# Minibinder designs against a bacterial PDZ domain-containing protein

Target sequence: MAIPASTVTRLAEELITRGHVRRGYLGVGFHPARLPATLVRSLGIAGEVGLVVVNLQPDGPAARAGLLLGDMLVTVEGTPVRDSGDVQALLGPERVGRPVRASIIRAGTLAEVMITVGERPQPGR

Starting binder: SKKKKKKKIKQIKGAIKFLQKYIKSEDFKKDPKASKIINLNDVETLLKKVKDFKDKDSLKKKLKKLFKKLEKVKKDSYDFFLVLLYVIIKQLLQ

Backbone model:
């Protein structure tokens, strides 16, 4: 998978300016679950996997945005996500402090949650 | 707070109702993987008993035992039923 030139530029700017790359943080633990075929069809979901919220930091970015245990994340900024790595890859340093649009399944229906992305703590910072 | 507790209870009840409906669905019946790992009849009985929240404390030992089993199974499973059941039981034990 090729990394876009704009991504390289942003990562270089972080390293030059800060000495490390800031990472986006939502304050949530996910576990993947295979979505039932009828749910995928009825809701018009592009993917086969939802990321179920199994841990939620009290007063973290996701909790403040209204995400709940048992919600199933299906897209971030319209991009389907299949694991926590996909989510982290969409939360680059440019996203820190900005809202991201998350599409979720809650009790069998679609909802949108706007999550203001936090900054993942660095050791000693 | 009483308001936060009521909201949590309403959400958990909704999740239980959804799971009870899913157990009866064709999607679940076509893929019996969960029933090979857990006793489905015991889980259905447990979900009925905990739905009103009045019996939660009396069932706490059963809930803890189920939770520990689900933690082990969840590690290697993407099964929709098992993951949702895990989350519901986790919420009931909080």
């Amino acid at each position: 998978m090729a990394i876009p030139a704009s991504t390289v530029t942003r990562l270089a700017e972080e390293l030059i300016t800060r000495g490390h790359v800031r990472r986006g943080y939502l304050g949530v633990g996910f576990h993947p679950a295979r979505l039932p075929a009828t749910l995928v069809r009825s809701l018009g979901i592009a993917g086969e996997v939802g990321l179920v919220v199994v841990n939620l930091q009290p007063d973290g970015p996701a909790a403040r945005a209204g995400l709940l245990l048992g919600d199933m994340l299906v897209t971030v900024e319209g991009t389907p996500v299949r694991d926590s790595g996909d989510v982290q890859a969409l939360l680059g340093p440019e996203r820190v402090g900005r809202p991201v649009r998350a599409s979720i399944i809650r009790a069998g229906t679609l909802a949108e949650v706007m999550i203001t992305v936090g900054e993942r703590p660095q050791p000693g910072r | 707070s009483k308001k936060k507790k009521k909201k949590k209870i309403k959400q958990i009840k909704g999740a239980i109702k959804f799971l009870q409906k899913y157990i009866k669905s064709e999607d679940f019946k076509k893929d019996p993987k969960a029933s090979k790992i857990i006793n489905l009849n015991d889980v259905e009985t447990l979900l009925k008993k905990v739905k009103d929240f009045k019996d939660k404390d009396s069932l706490k030992k059963k809930l803890k035992k189920l939770f520990k089993k689900l933690e082990k199974v969840k590690k290697d499973s993407y099964d929709f039923f098992l993951v949702l059941l895990y989350v519901i039981i986790k919420q009931l034990l909080q």

All structures and binding effects here are computed predictions, not experimental observations.

## F18L, Y22P and Y86V

In the starting binder, which is the first parent, Phe18 rests on target Ala107 and Gly108, Tyr22 on Pro36, and Tyr86 on Val54. Replacing all three likely makes a much looser binder. No reliable pose emerges. Three aromatic contacts are at stake and proline may disrupt the first helix, but these effects cannot be separated.

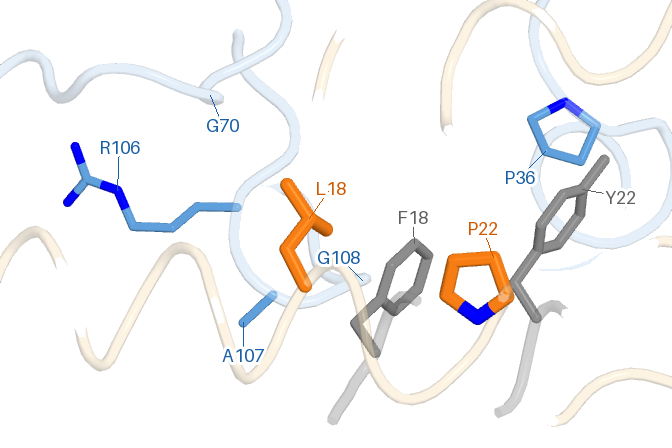
F18L and Y22P near target Pro36, Ala107 and Gly108, with old side chains gray, new ones orange and target residues blue. Dashes in these pictures mark polar contacts in a single prediction; the description keeps to bonds found in a majority of the models.

## Y78W

Binder Tyr78, in a loop, touches target Pro32 and forms a backbone-to-backbone hydrogen bond with Arg34. With tryptophan here, the predicted interaction suffers. The pose shifts, Trp78 finds no stable contact, and binder Lys74 leaves target His31. A new salt bridge from binder Asp76 to target Arg34 does not compensate. The larger ring probably interferes with the backbone pairing.

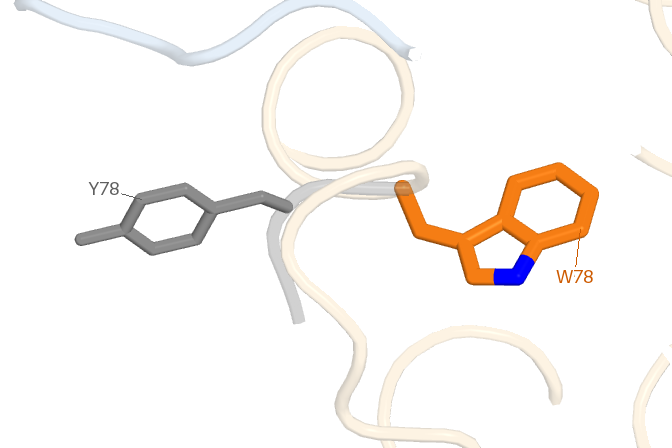
Y78W, with the parent laid onto the new pose and no target residue close enough to draw.

## Y78A, K90R and Q94P

This design changes Tyr78 along with Lys90, which hydrogen-bonds to target Asn55 and the Val54 backbone, and Gln94, which grazes Leu69. Its modelled grip loosens sharply. The complex cannot be placed with confidence. Arginine may fit lysine's hydrogen-bonding site poorly, though any of the replacements could be responsible.

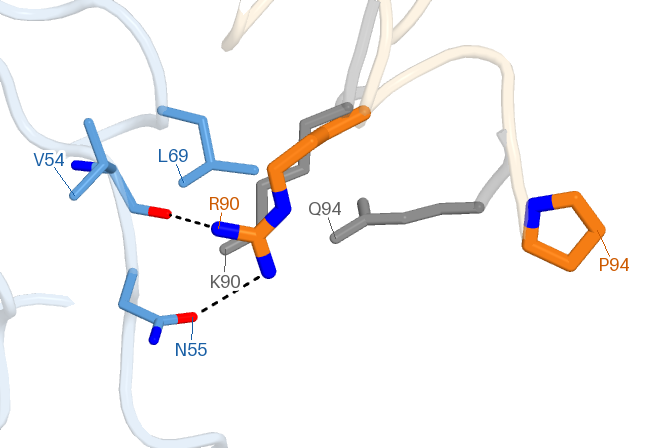
K90R and Q94P beside target Val54, Asn55 and Leu69.

## D27R

Binder Asp27 lies against target Pro36 and Thr38, hydrogen-bonding to both the backbone and side chain of Thr38. D27R likely makes a far looser binder than the parent. It has no dependable pose. Thr38 sits near the start of a helix, where free backbone NH groups suit a short carboxylate, and a long, positive donor presumably cannot fill that role.

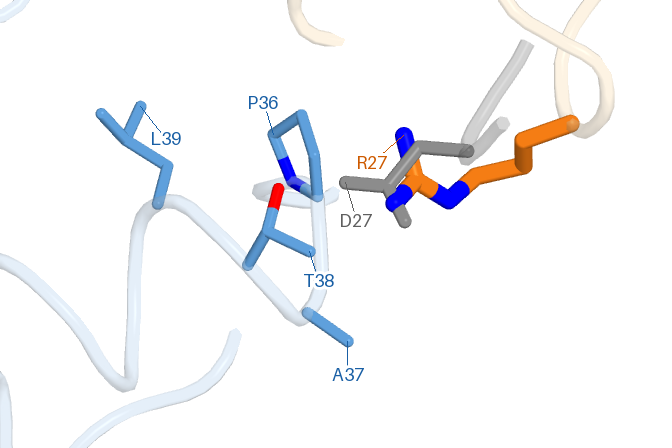
D27R laid onto the parent's pose, near target Pro36, Ala37, Thr38 and Leu39.

## D27K, F80I and Y86P

Alongside Asp27 and Tyr86, this design replaces Phe80, which nestles among target Arg34, Leu35, Pro36, Leu39 and Met72. The computed interaction suffers severely. No convincing complex forms. Losing the carboxylate could be enough, as with D27R, but the design also shrinks a hydrophobic anchor and puts proline in the last helix.

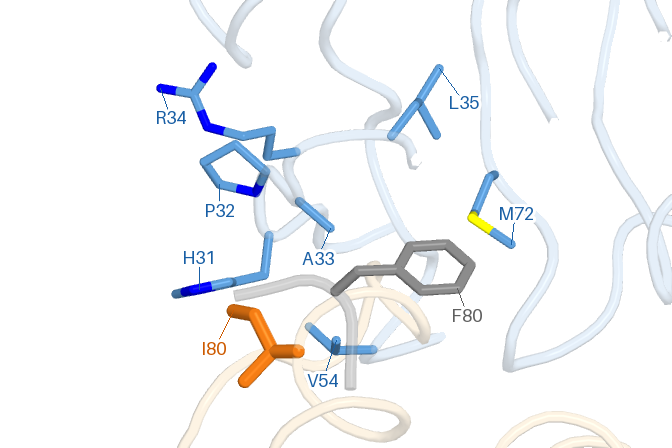
F80I laid onto the parent's pose, near target Ala33, Arg34, Leu35 and Met72.

## K74D, F80Y and Q91V

Binder Lys74 touches target His31 and hydrogen-bonds to it through its backbone, Phe80 fills its hydrophobic patch, and Gln91 lies on target Leu69. With all three replaced, the predicted grip loosens. Tyr80 keeps much of the patch and pairs its backbone with target Arg34, but Val91 hardly reaches Leu69. Binder Asp74 and Ser77 no longer hydrogen-bond to His31, which may account for part of the loss.

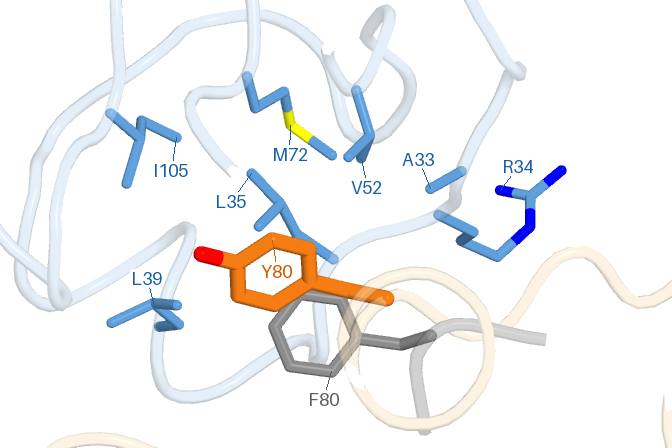
F80Y among target Arg34, Leu35, Leu39, Val52 and Met72.

## V83A

Binder Val83, on the last helix, sits against target His31, Ala33 and Val52. Trimming it to alanine likely makes a much looser binder. The model no longer settles on a pose. A single methyl group probably leaves a gap where valine fits closely against the target's strands.

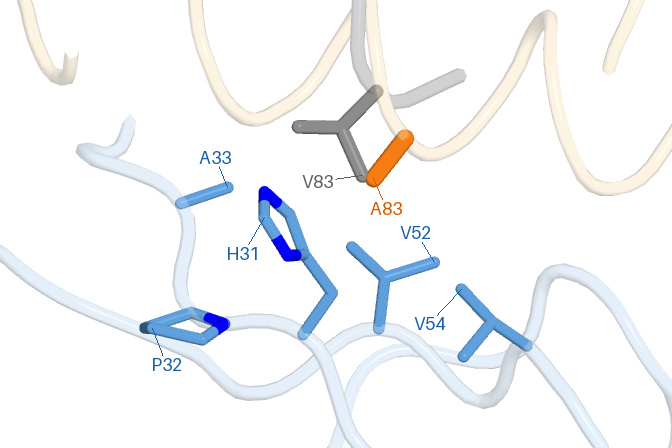
V83A facing target His31, Ala33 and Val52.

## Q91E

Binder Gln91 rests on target Leu69. With glutamate in its place, the interaction is predicted to suffer. Glu91 keeps that contact, while binder Phe80 loses target Leu35. The contacts explain little, although a charge beside leucine may be less comfortable than a neutral amide.

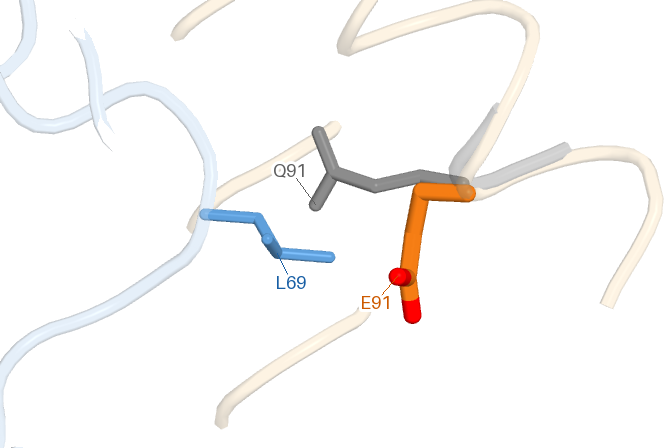
Q91E next to target Leu69.

## Y78W, V87Q and Q91F

Here Tyr78 and Gln91 change together with Val87, which contacts target Val54, Leu69 and Gly70. The modelled grip loosens greatly. No trustworthy pose remains. Y78W is already unfavorable alone, and polar glutamine on Val87's nonpolar site may add to the damage.

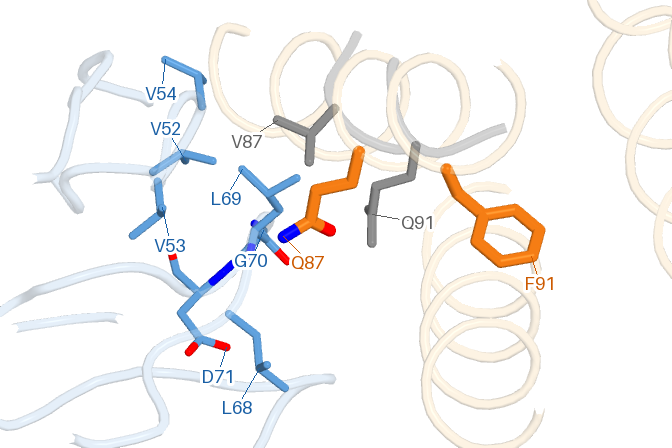
V87Q and Q91F laid onto the parent's pose, near target Val54, Leu69 and Gly70.

## Y78S

Serine now replaces Tyr78, whose ring touches target Pro32 and whose backbone pairs with Arg34. Y78S likely makes a tighter binder, and this design becomes the parent. Ser78 gives up Pro32 but keeps the backbone hydrogen bond. Taken with Y78W, this suggests that the pairing matters more than the ring, and that a small polar residue lets the loop settle.

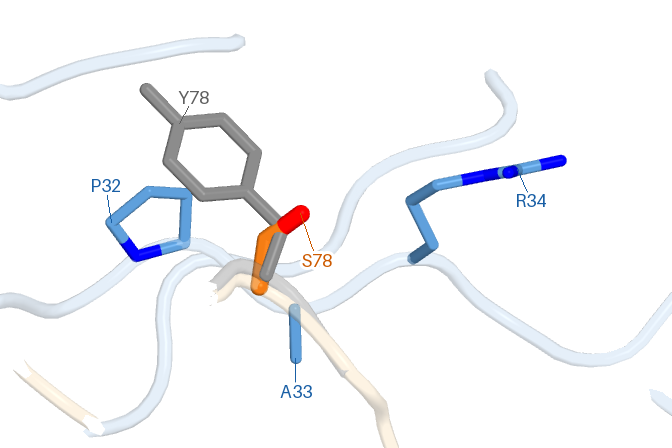
Y78S alongside target Pro32, Ala33 and Arg34.

## K6E

Binder Lys6, in the first helix, has no persistent contact with the target. On reversing its charge, the predicted interaction is essentially unaffected. Glu6 is equally uninvolved, as fits a position away from the interface, and the parent keeps lysine.

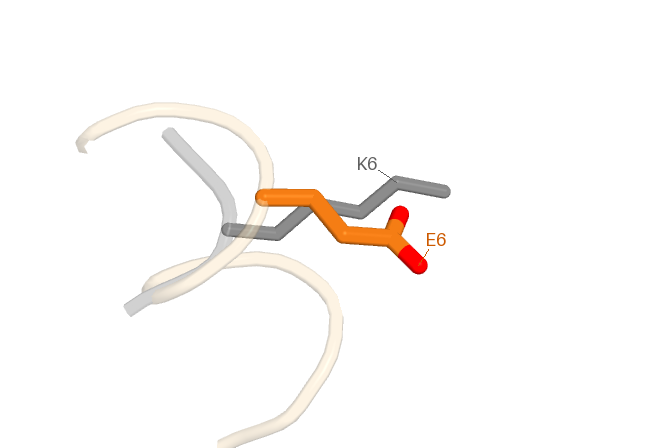
K6E, with no target residue near enough to draw.

## Q11L, S78P and V87K

Binder Gln11 touches target Leu68 and hydrogen-bonds to the Leu69 backbone, Ser78 pairs with Arg34, and Val87 covers Val54, Leu69 and Gly70. The computed grip of the triple variant loosens drastically. Its placement is uncertain. Each replacement is suspect: leucine has no side-chain hydrogen bond to offer, proline lacks a backbone NH, and lysine brings charge to a nonpolar site.

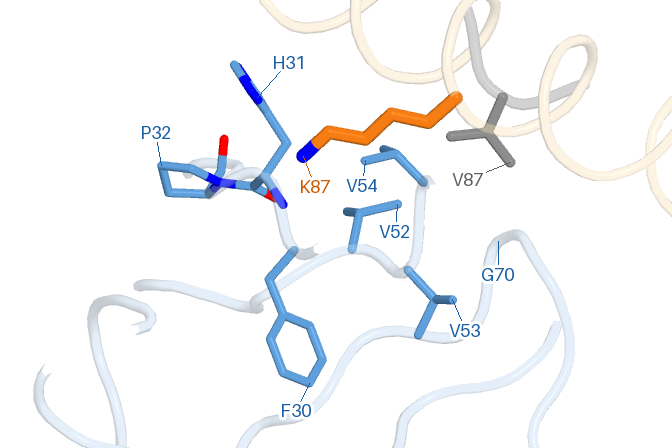
V87K laid onto the parent's pose, near target Val52, Val54 and Gly70.

## G14A, A15N and K74L

Binder Gly14 brushes target Ala107, Ala15 makes no lasting contact, and Lys74 now hydrogen-bonds to His31 through both side chain and backbone. Together these replacements likely make a tighter binder, and all three pass into the new parent.

Asn15 gains a hydrogen bond to the target's Leu69 backbone as binder Gln11 loses its own. Leu74 keeps only the backbone bond to His31, Ala14 still skims Ala107, and binder Phe80 slips off target Leu39. The new hydrogen bond may help, as may alanine's greater helix propensity than glycine, but no replacement can be credited alone.

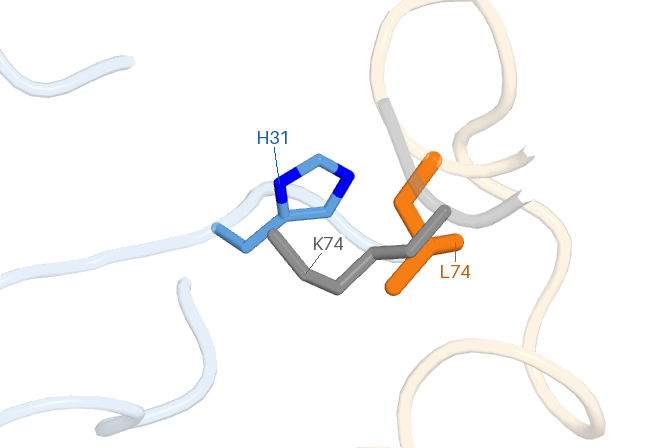
K74L beside target His31.

## L74I, F80L and V83R

Binder Leu74 holds target His31 through its backbone, Phe80 meets Arg34, Leu35, Pro36 and Met72, and Val83 meets His31, Ala33 and Val52. With these three changed, the modelled interaction suffers. Arg83 hydrogen-bonds to His31 but abandons Ala33 and Val52. Ile74 disengages, and Leu80 touches Ala33, Pro36 and Met72. Binder Tyr86 also loses target Val54, suggesting that the last helix sits less snugly.

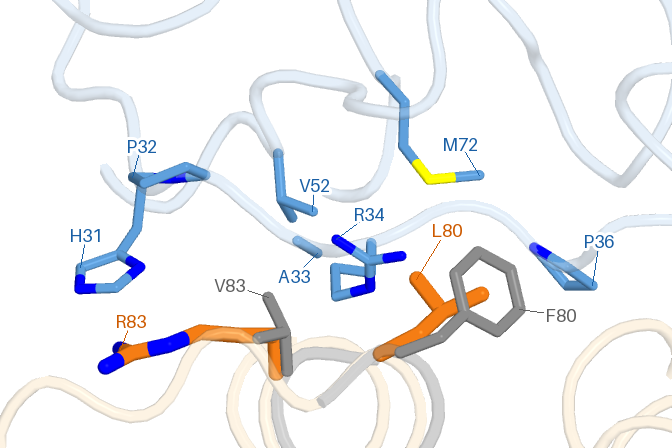
F80L and V83R near target His31, Ala33, Pro36, Val52 and Met72.

## Y22F

Binder Tyr22 lies on target Pro36. Without its hydroxyl, the predicted grip neither tightens nor loosens. Phe22 keeps the contact, and binder Phe80 regains target Leu39. The ring appears sufficient for packing on proline; the parent retains tyrosine.

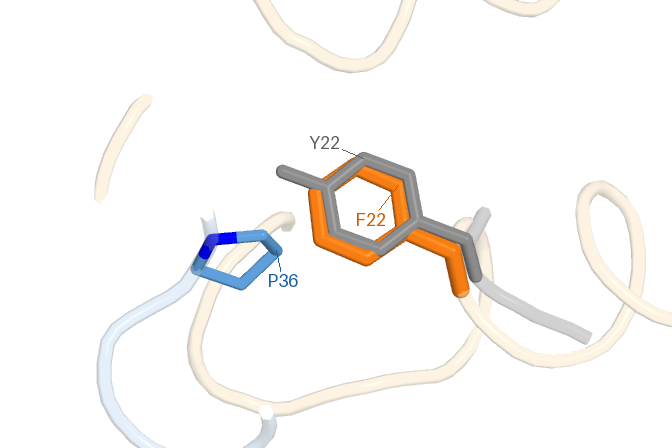
Y22F against target Pro36.

## F80M

This design changes only Phe80, which contacts target Arg34, Leu35, Pro36 and Met72. F80M likely leaves the binder neither tighter nor looser, and is not carried forward. Met80 touches Ala33, Pro36 and Met72, while binder Gln11 recovers its bond to the target's Leu69 backbone. A flexible hydrophobic chain can apparently stand in for the ring.

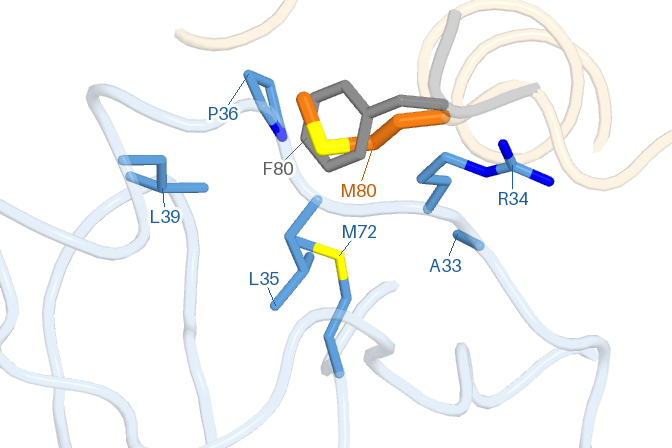
F80M among target Ala33, Arg34, Leu35, Pro36, Leu39 and Met72.

## N15Q

Binder Asn15 hydrogen-bonds to the backbone of target Leu69. With the longer glutamine, the computed interaction is about the same. Gln15 makes the same bond, so either amide seems able to reach. Asparagine stays in the parent.

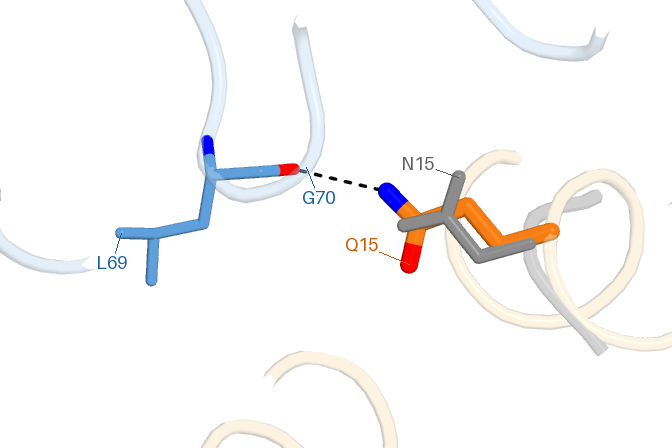
N15Q near target Leu69 and Gly70.

## F18Q

Binder Phe18 covers target Ala107 and Gly108. The modelled grip of the F18Q variant neither tightens nor loosens, and the parent stands. Gln18 only brushes those residues, along with Leu39 and Met72. Elsewhere, binder Gln11 regains its bond to target Leu69 while Lys90 loses its bond to Asn55. The ring seems dispensable in this parent.

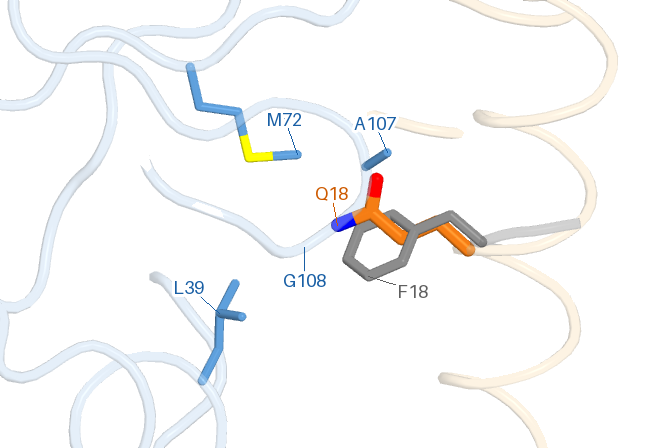
F18Q near target Leu39, Met72, Ala107 and Gly108.

## Y22Q, F80W and L84I

Binder Tyr22 rests on target Pro36, Phe80 occupies the neighboring patch, and Leu84 just reaches Met72. The three replacements likely make a looser binder than the parent. Ile84 packs against Val52, Gly70 and Met72, but Trp80 loses Leu35, and Gln22 leaves Pro36 to graze Thr38. Binder Asp27 loses Pro36 and its bond to the Thr38 side chain, and Ser77 releases His31. These losses plausibly outweigh the added packing, though their source is not isolated.

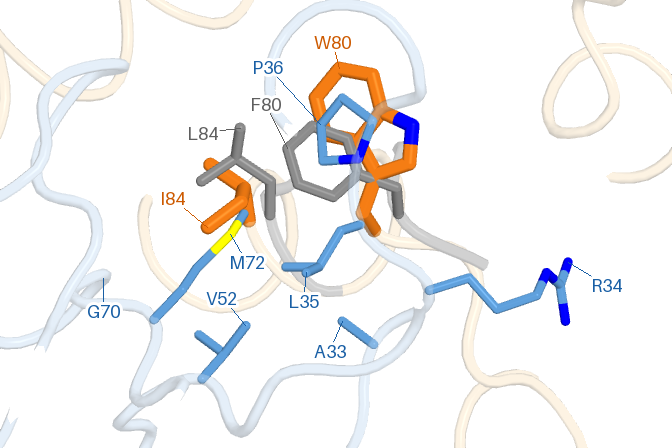
F80W and L84I near target Arg34, Pro36, Val52, Gly70 and Met72.

## The resulting design

The best design carries G14A, A15N, K74L and Y78S. It is predicted to bind better than the starting binder, with a confidently modelled interface.

Final sequence: SKKKKKKKIKQIKANIKFLQKYIKSEDFKKDPKASKIINLNDVETLLKKVKDFKDKDSLKKKLKKLFKKLEKVLKDSSDFFLVLLYVIIKQLLQ

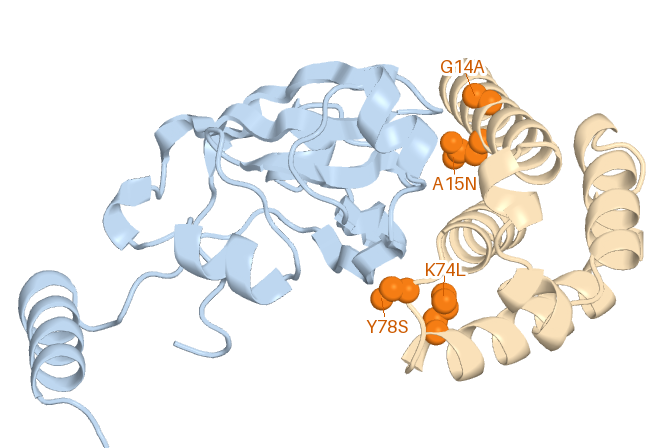
The final complex, with the target pale blue, the binder pale orange and the side chains that differ from the start as orange spheres.

## What this target wants from a binder

The predictions favor compact nonpolar packing on the target's strands. Binder Val83 against target His31, Ala33 and Val52 is the clearest case, since alanine is a very poor substitute. Val87 probably plays a similar role at Val54, Leu69 and Gly70, though it changes only alongside other residues. At binder position 80, phenylalanine or methionine serves against target Pro36 and Met72, and at position 22 either tyrosine or phenylalanine covers Pro36.

They also favor specific hydrogen bonds: binder Asp27 to target Thr38, the backbones of binder positions 74 and 77 to His31, and that of position 78 to Arg34, with serine preferred over an aromatic residue. An amide at binder position 15 reaches the target's Leu69 backbone, and Lys90 bonds to Val54 and Asn55. Binder positions 6 and 18 tolerate the single replacements tried.

The models argue against arginine at binder position 27, tryptophan at 78, alanine at 83 and glutamate at 91. Prolines in the interface helices or pairing loop, and long polar or charged residues at 83 or 87, also look unfavorable, on the weaker evidence of combined replacements.